Scientist: The target is a sensor histidine kinase from Myroides, possibly just one domain of it, and the binder is a nanobody.

Target: MIEDLLALQKNQWNTEFLLDYENTVDLEDLPALDKVNTYFIIREAIQNVNKYSQASICKVSFTKEKKNVVIKIKDNGVGFDEGSSRDGMGLHNMNERAIALHSELIIYSKKGMGTELMFKIKIK

Starting binder: EVQLQASGGGLVQAGGSLRLSCAASRSISSFLAMGWYRQAPGKQRELVASINYKGGTNYPDSVKGRFAISRDNAENTVYLQMNSLKPEDTAVYYCNTLDYSFEYFWGQGTQVTVSS

Where is the site?

Colleague: It covers target strand residues including E16, L18, I57, K59, K74, D75 and M113, and loop residues including S56, N76 and G77. Numbering is sequential along each chain, not an antibody scheme. All structures and effects here come from computation, not experiment.

Scientist: Does the replacement F102M, in the binder's CDR3, damage the interface?

Colleague: No, predicted binding holds. Like phenylalanine, methionine rests against target I57, K59, K74 and D75, and its backbone adds a hydrogen bond to K74. A flexible nonpolar chain seems an adequate substitute, but without a gain the starting design stays.

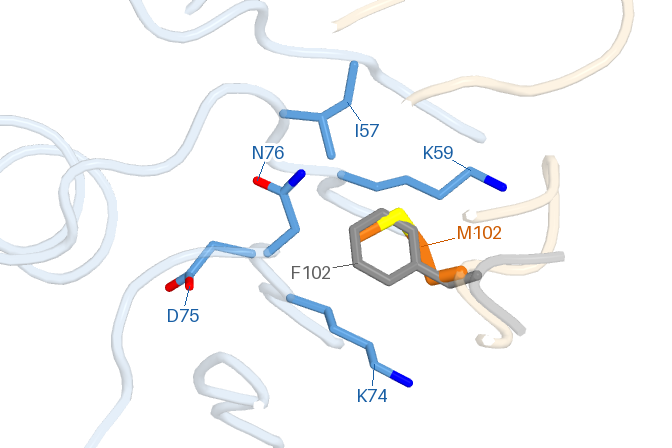
F102M beside target I57, K59 and K74, with the old side chain gray, the new one orange and target residues blue. Each close-up shows one of several predicted models, with close polar atoms joined by dashes; a bond that most other predictions lack is treated as absent in the text.

Scientist: Would F102R hurt the binder's grip?

Colleague: Yes, it is predicted to weaken it greatly. The phenylalanine's contacts give way to a complex that cannot be modelled reliably. A positive charge between target K59 and K74 is plausibly unwelcome, even with D75 nearby.

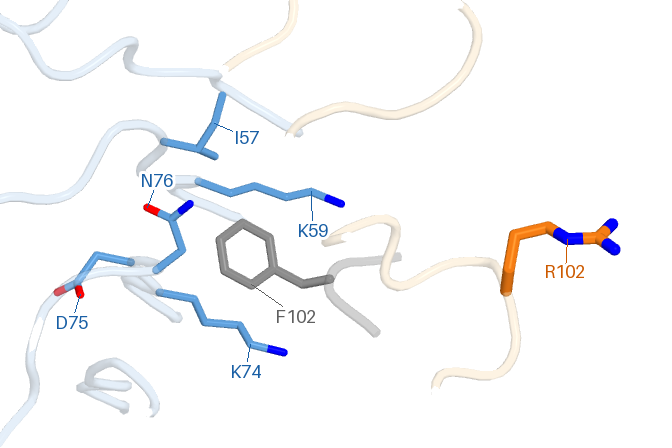
F102R laid onto the earlier design's pose, near target K59, K74 and D75.

Scientist: Is the CDR1 mutant L32E going to bind worse?

Colleague: Yes, worse in the prediction. Leucine sits against target L18 and I57, while glutamate only grazes them, probably because a carboxylate suits this greasy patch poorly. Binder F102 gains contact with target C58 and a backbone hydrogen bond to K74, which does not make up the loss.

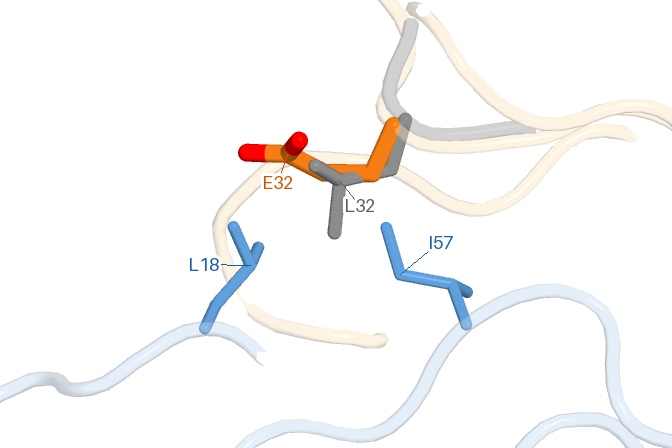
L32E beside target L18 and I57.

Scientist: Does binding rise after L98K, in CDR3?

Colleague: No, predicted binding falls sharply. Leucine leans on target N76, but the lysine mutant finds no dependable placement. The cost of burying a charge may be the reason.

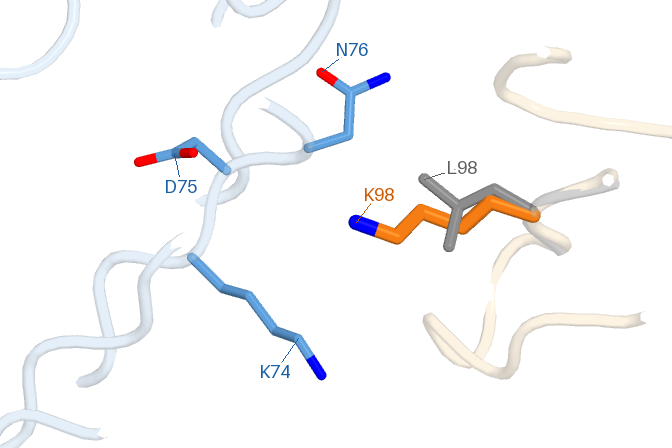
L98K near target K74, D75 and N76.

Scientist: Does binding survive S101N, also in CDR3, intact?

Colleague: Yes, it is expected to stay about the same. Serine only brushes target K59 and K74, and asparagine brushes just K74. The position seems peripheral, and serine stays.

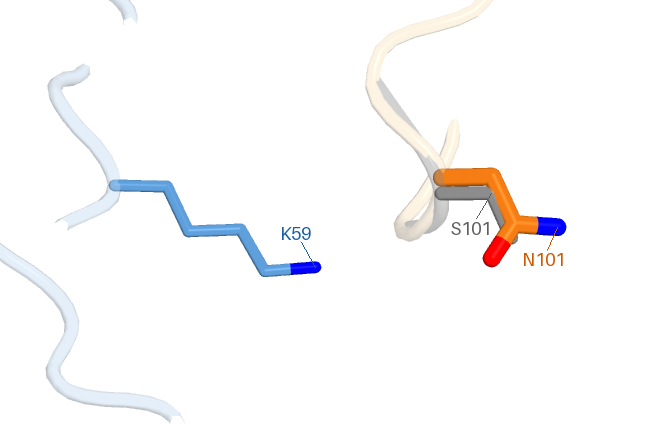
S101N near target K59.

Scientist: Does A33R, in CDR1, give the target a stronger partner than the best design so far?

Colleague: No, a far weaker one is predicted. Alanine lightly touches target S56, I57 and N76, and with arginine no convincing complex emerges. There is probably too little room for a long, charged side chain.

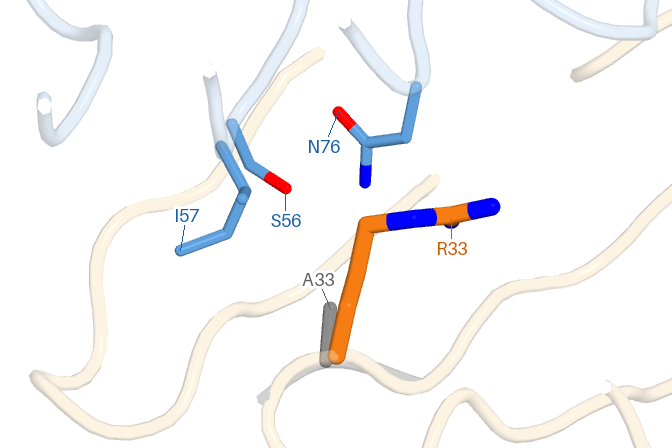
A33R laid onto the earlier design's pose, near target S56, I57 and N76.

Scientist: Does Y53W, in CDR2, damage the interface?

Colleague: Yes, binding likely suffers in the model. Both rings lie against target E16, L18 and I57, but only tyrosine hydrogen-bonds to E16. The larger ring apparently cannot compensate for losing that bond.

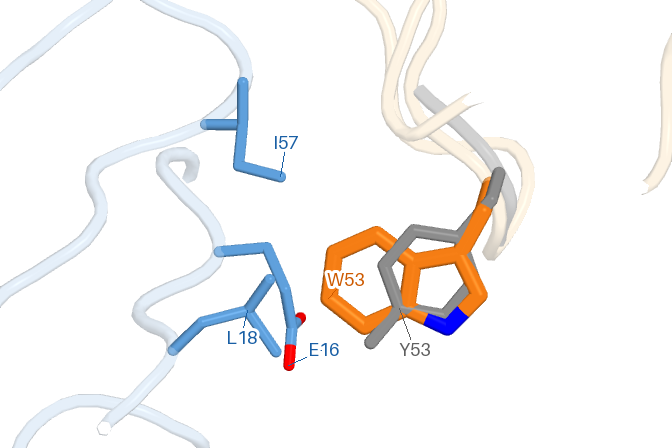
Y53W beside target E16, L18 and I57.

Scientist: Would S50T, also in CDR2, hurt the grip?

Colleague: No, it is predicted to improve it. Threonine keeps serine's hydrogen bond to target S56, adds one to N76 and nestles against S56. Binder framework residue L47 also gains contact with target V78. The extra methyl group may fill a small gap and steady the hydroxyl. This mutant becomes the best design so far, and we build on it.

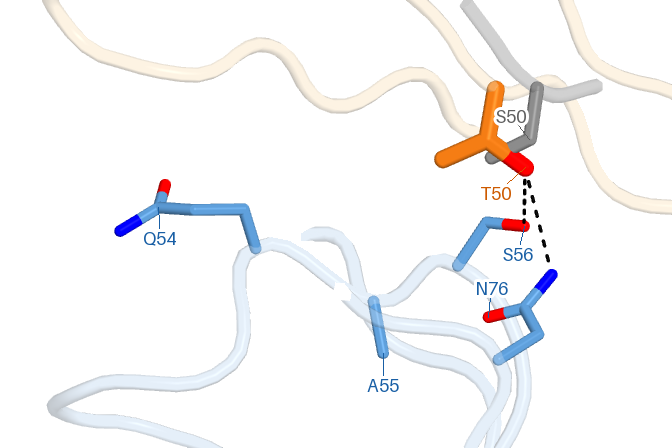
S50T near target A55, S56 and N76.

Scientist: Is F102I going to bind worse?

Colleague: Yes, much worse by prediction. Phenylalanine spans target I57, K59, K74 and D75, whereas the isoleucine mutant has no trustworthy bound arrangement. Since methionine is tolerated, being nonpolar seems insufficient. A short side chain that branches near the backbone may lack the reach or shape.

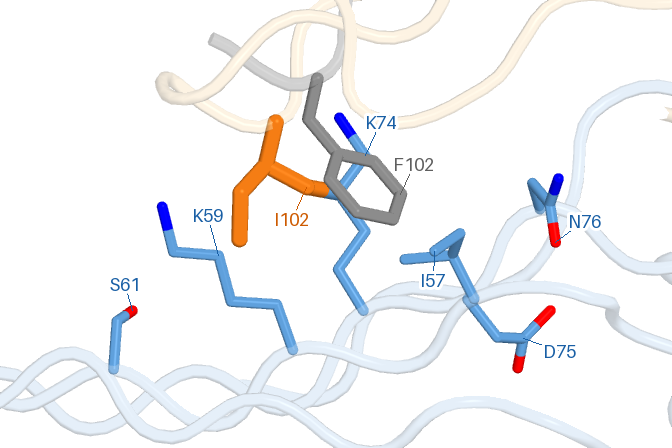
F102I near target I57, K59, K74 and D75.

Scientist: Does binding rise after A33N?

Colleague: No, computed binding drops steeply. As with arginine, alanine's light contacts with target S56, I57 and N76 give way to an uncertain complex. Even a modest, uncharged amide seems too bulky or too polar here.

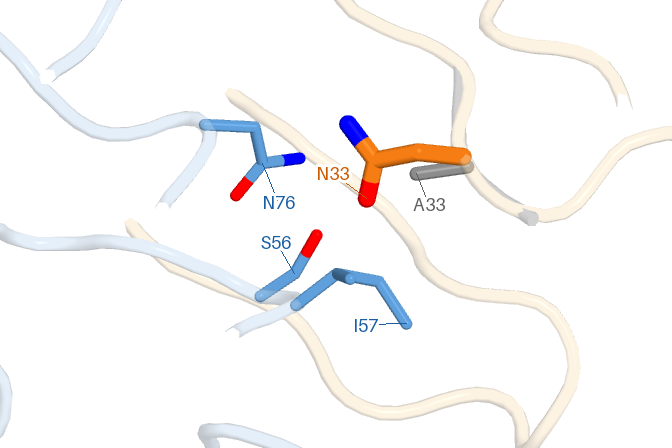
A33N laid onto the earlier design's pose, near target S56, I57 and N76.

Scientist: Does binding survive F102Y intact?

Colleague: No, it is predicted to weaken. Tyrosine still lies along target K59 and K74 and forms hydrogen bonds to the backbone of K74, D75 and N76. However, it gives up close packing with I57 and D75, and binder Y100 loses its backbone hydrogen bond to target K59. Satisfying the hydroxyl may pull the loop out of position.

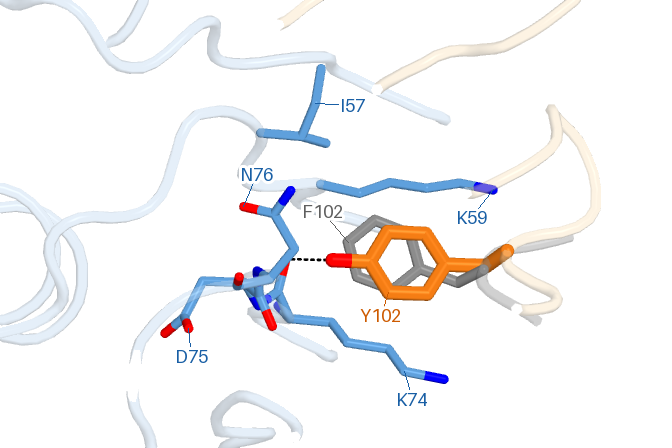
F102Y among target I57, K59, K74, D75 and N76.

Scientist: Does L32G give the target a stronger partner than the best design so far?

Colleague: No, a much weaker one is expected. Glycine has no side chain to cover target L18 and I57 as leucine does, and the model cannot settle on a placement. It may also loosen CDR1. Together with the glutamate result, this suggests a need for nonpolar bulk.

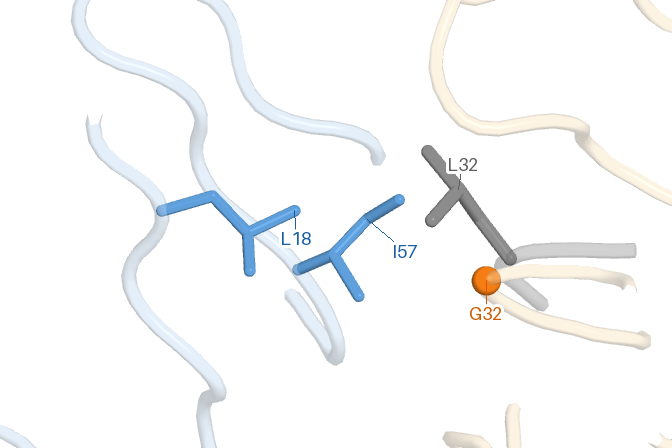
L32G near target L18 and I57.

Scientist: Does Y53F damage the interface?

Colleague: Yes, predicted binding suffers. Phenylalanine keeps the ring contacts with target E16, L18 and I57 but loses the hydrogen bond to E16. Only the hydroxyl is removed, and tryptophan loses the same bond, so that interaction very likely matters.

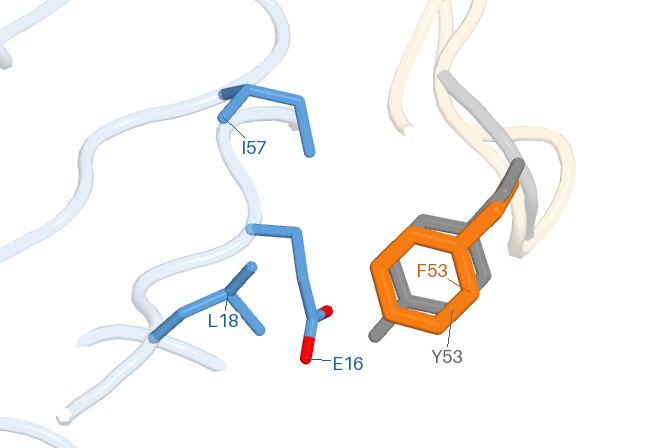
Y53F beside target E16, L18 and I57.

Scientist: Would Y104W, in CDR3, hurt the grip?

Colleague: Yes, the modelled grip weakens. Tyrosine rests on target M113, while tryptophan lies against N76 instead. Trading a methionine, a good partner for an aromatic ring, for a polar amide is probably a poor exchange.

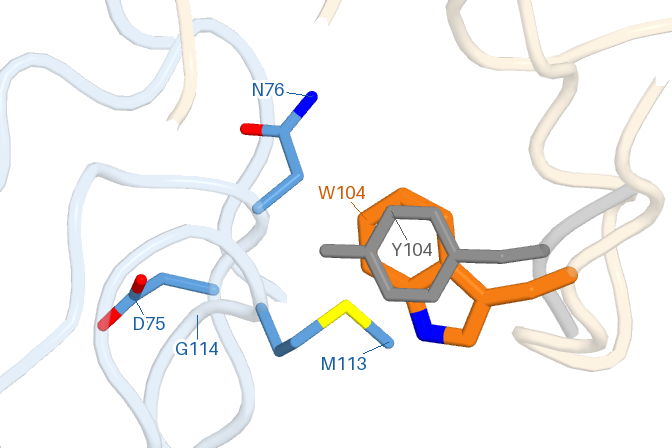
Y104W near target N76 and M113.

Scientist: Is F102W going to bind worse?

Colleague: No, better according to the prediction. Tryptophan keeps phenylalanine's contacts with target I57, K59, K74 and D75. Elsewhere, binder N52 loses its packing with target I57, and binder L98 with target N76, so the contacts alone do not explain the gain. The broader ring may cover the isoleucine and the lysines' hydrocarbon stems more fully. The best design so far now carries S50T and F102W.

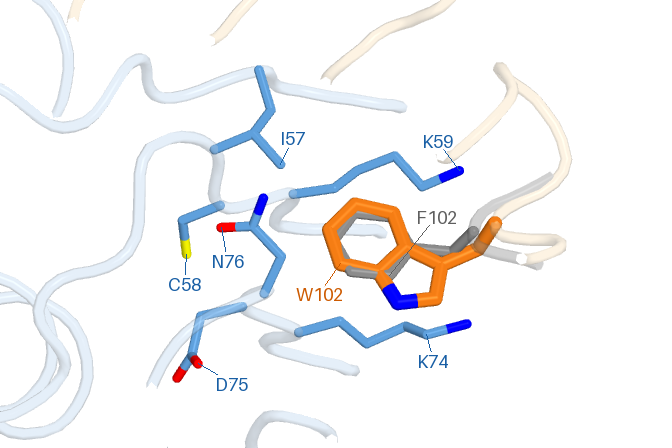
F102W against target I57, K59, K74 and D75.

Scientist: Does binding rise after G56S, in the binder's CDR2?

Colleague: No, predicted binding stays flat. Glycine and serine alike only skim target N14 and the target's own S56. The hydroxyl gains no clear partner on the target, and glycine stays.

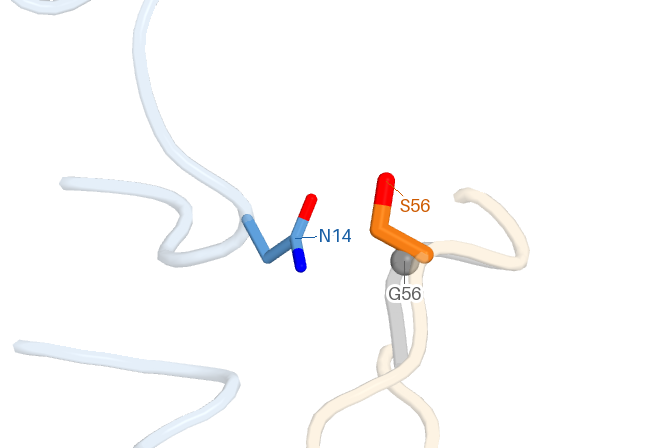
Binder replacement G56S near target N14.

Scientist: Does binding survive A33G intact?

Colleague: No, it weakens in the prediction. Alanine's slight contacts with target S56, I57 and N76 vanish, and glycine makes no lasting ones. Binder N52 gains a hydrogen bond to the backbone of target N14 and regains contact with I57, and binder L98 returns to target N76, but that is not enough. With larger residues faring far worse, a methyl group seems to fit this space best.

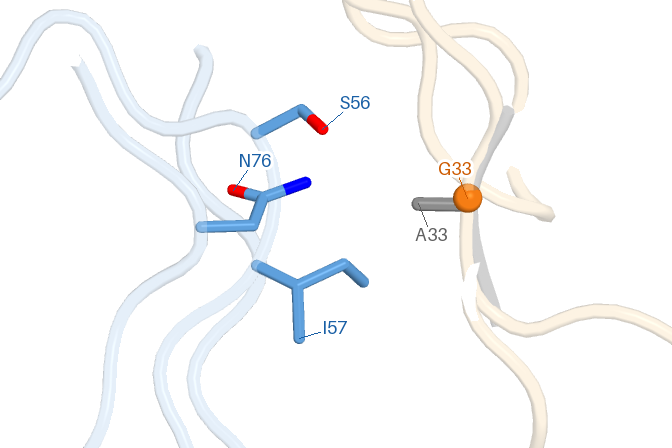
A33G near target S56, I57 and N76.

Scientist: Which design is best overall?

Colleague: The one with S50T and F102W. It is predicted to bind better than the starting design, with moderate confidence in the modelled interface.

Final binder: EVQLQASGGGLVQAGGSLRLSCAASRSISSFLAMGWYRQAPGKQRELVATINYKGGTNYPDSVKGRFAISRDNAENTVYLQMNSLKPEDTAVYYCNTLDYSWEYFWGQGTQVTVSS

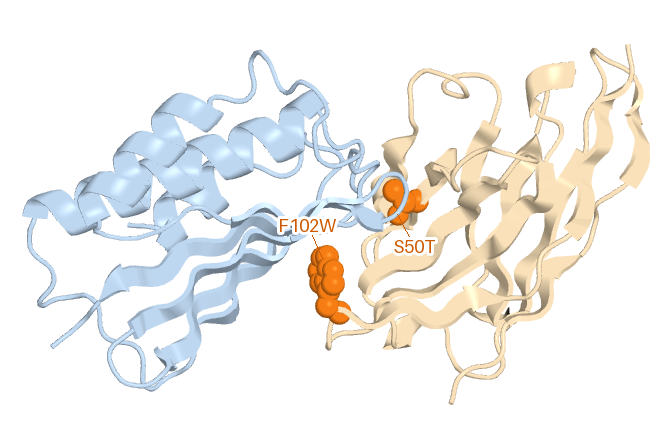
The final complex, with the target pale blue, the binder pale orange and the side chains changed from the start as orange spheres.

Scientist: So what does this target want from a binder?

Colleague: The predictions favor a broad, largely nonpolar side chain at binder position 102, across target I57, K59, K74 and D75. Tryptophan does best, with phenylalanine and methionine behind it. They favor leucine at binder 32 over target L18 and I57, and tyrosine at 53, whose hydroxyl reaches target E16. Near target S56 and N76, they prefer small residues: threonine at binder 50 and alanine at 33. Binder Y104 is best left on target M113.

The modelled interface also includes a salt bridge from binder K54 to target E16, hydrogen bonds from binder N52 and N58 to the target backbone, and framework contacts from binder Y37, Q44, L47 and W106, though no mutant tests these. Binder positions 56 and 101 tolerate the small polar replacements tried.

The predictions argue against the charges tried at binder 32, 33, 98 and 102, glycine at 32 or 33, and asparagine at 33. They also disfavor isoleucine or tyrosine at 102, tryptophan at 104, and losing the hydroxyl at 53. Added hydrogen bonds are favored where the existing packing survives, as with T50, but do not appear to repay lost packing.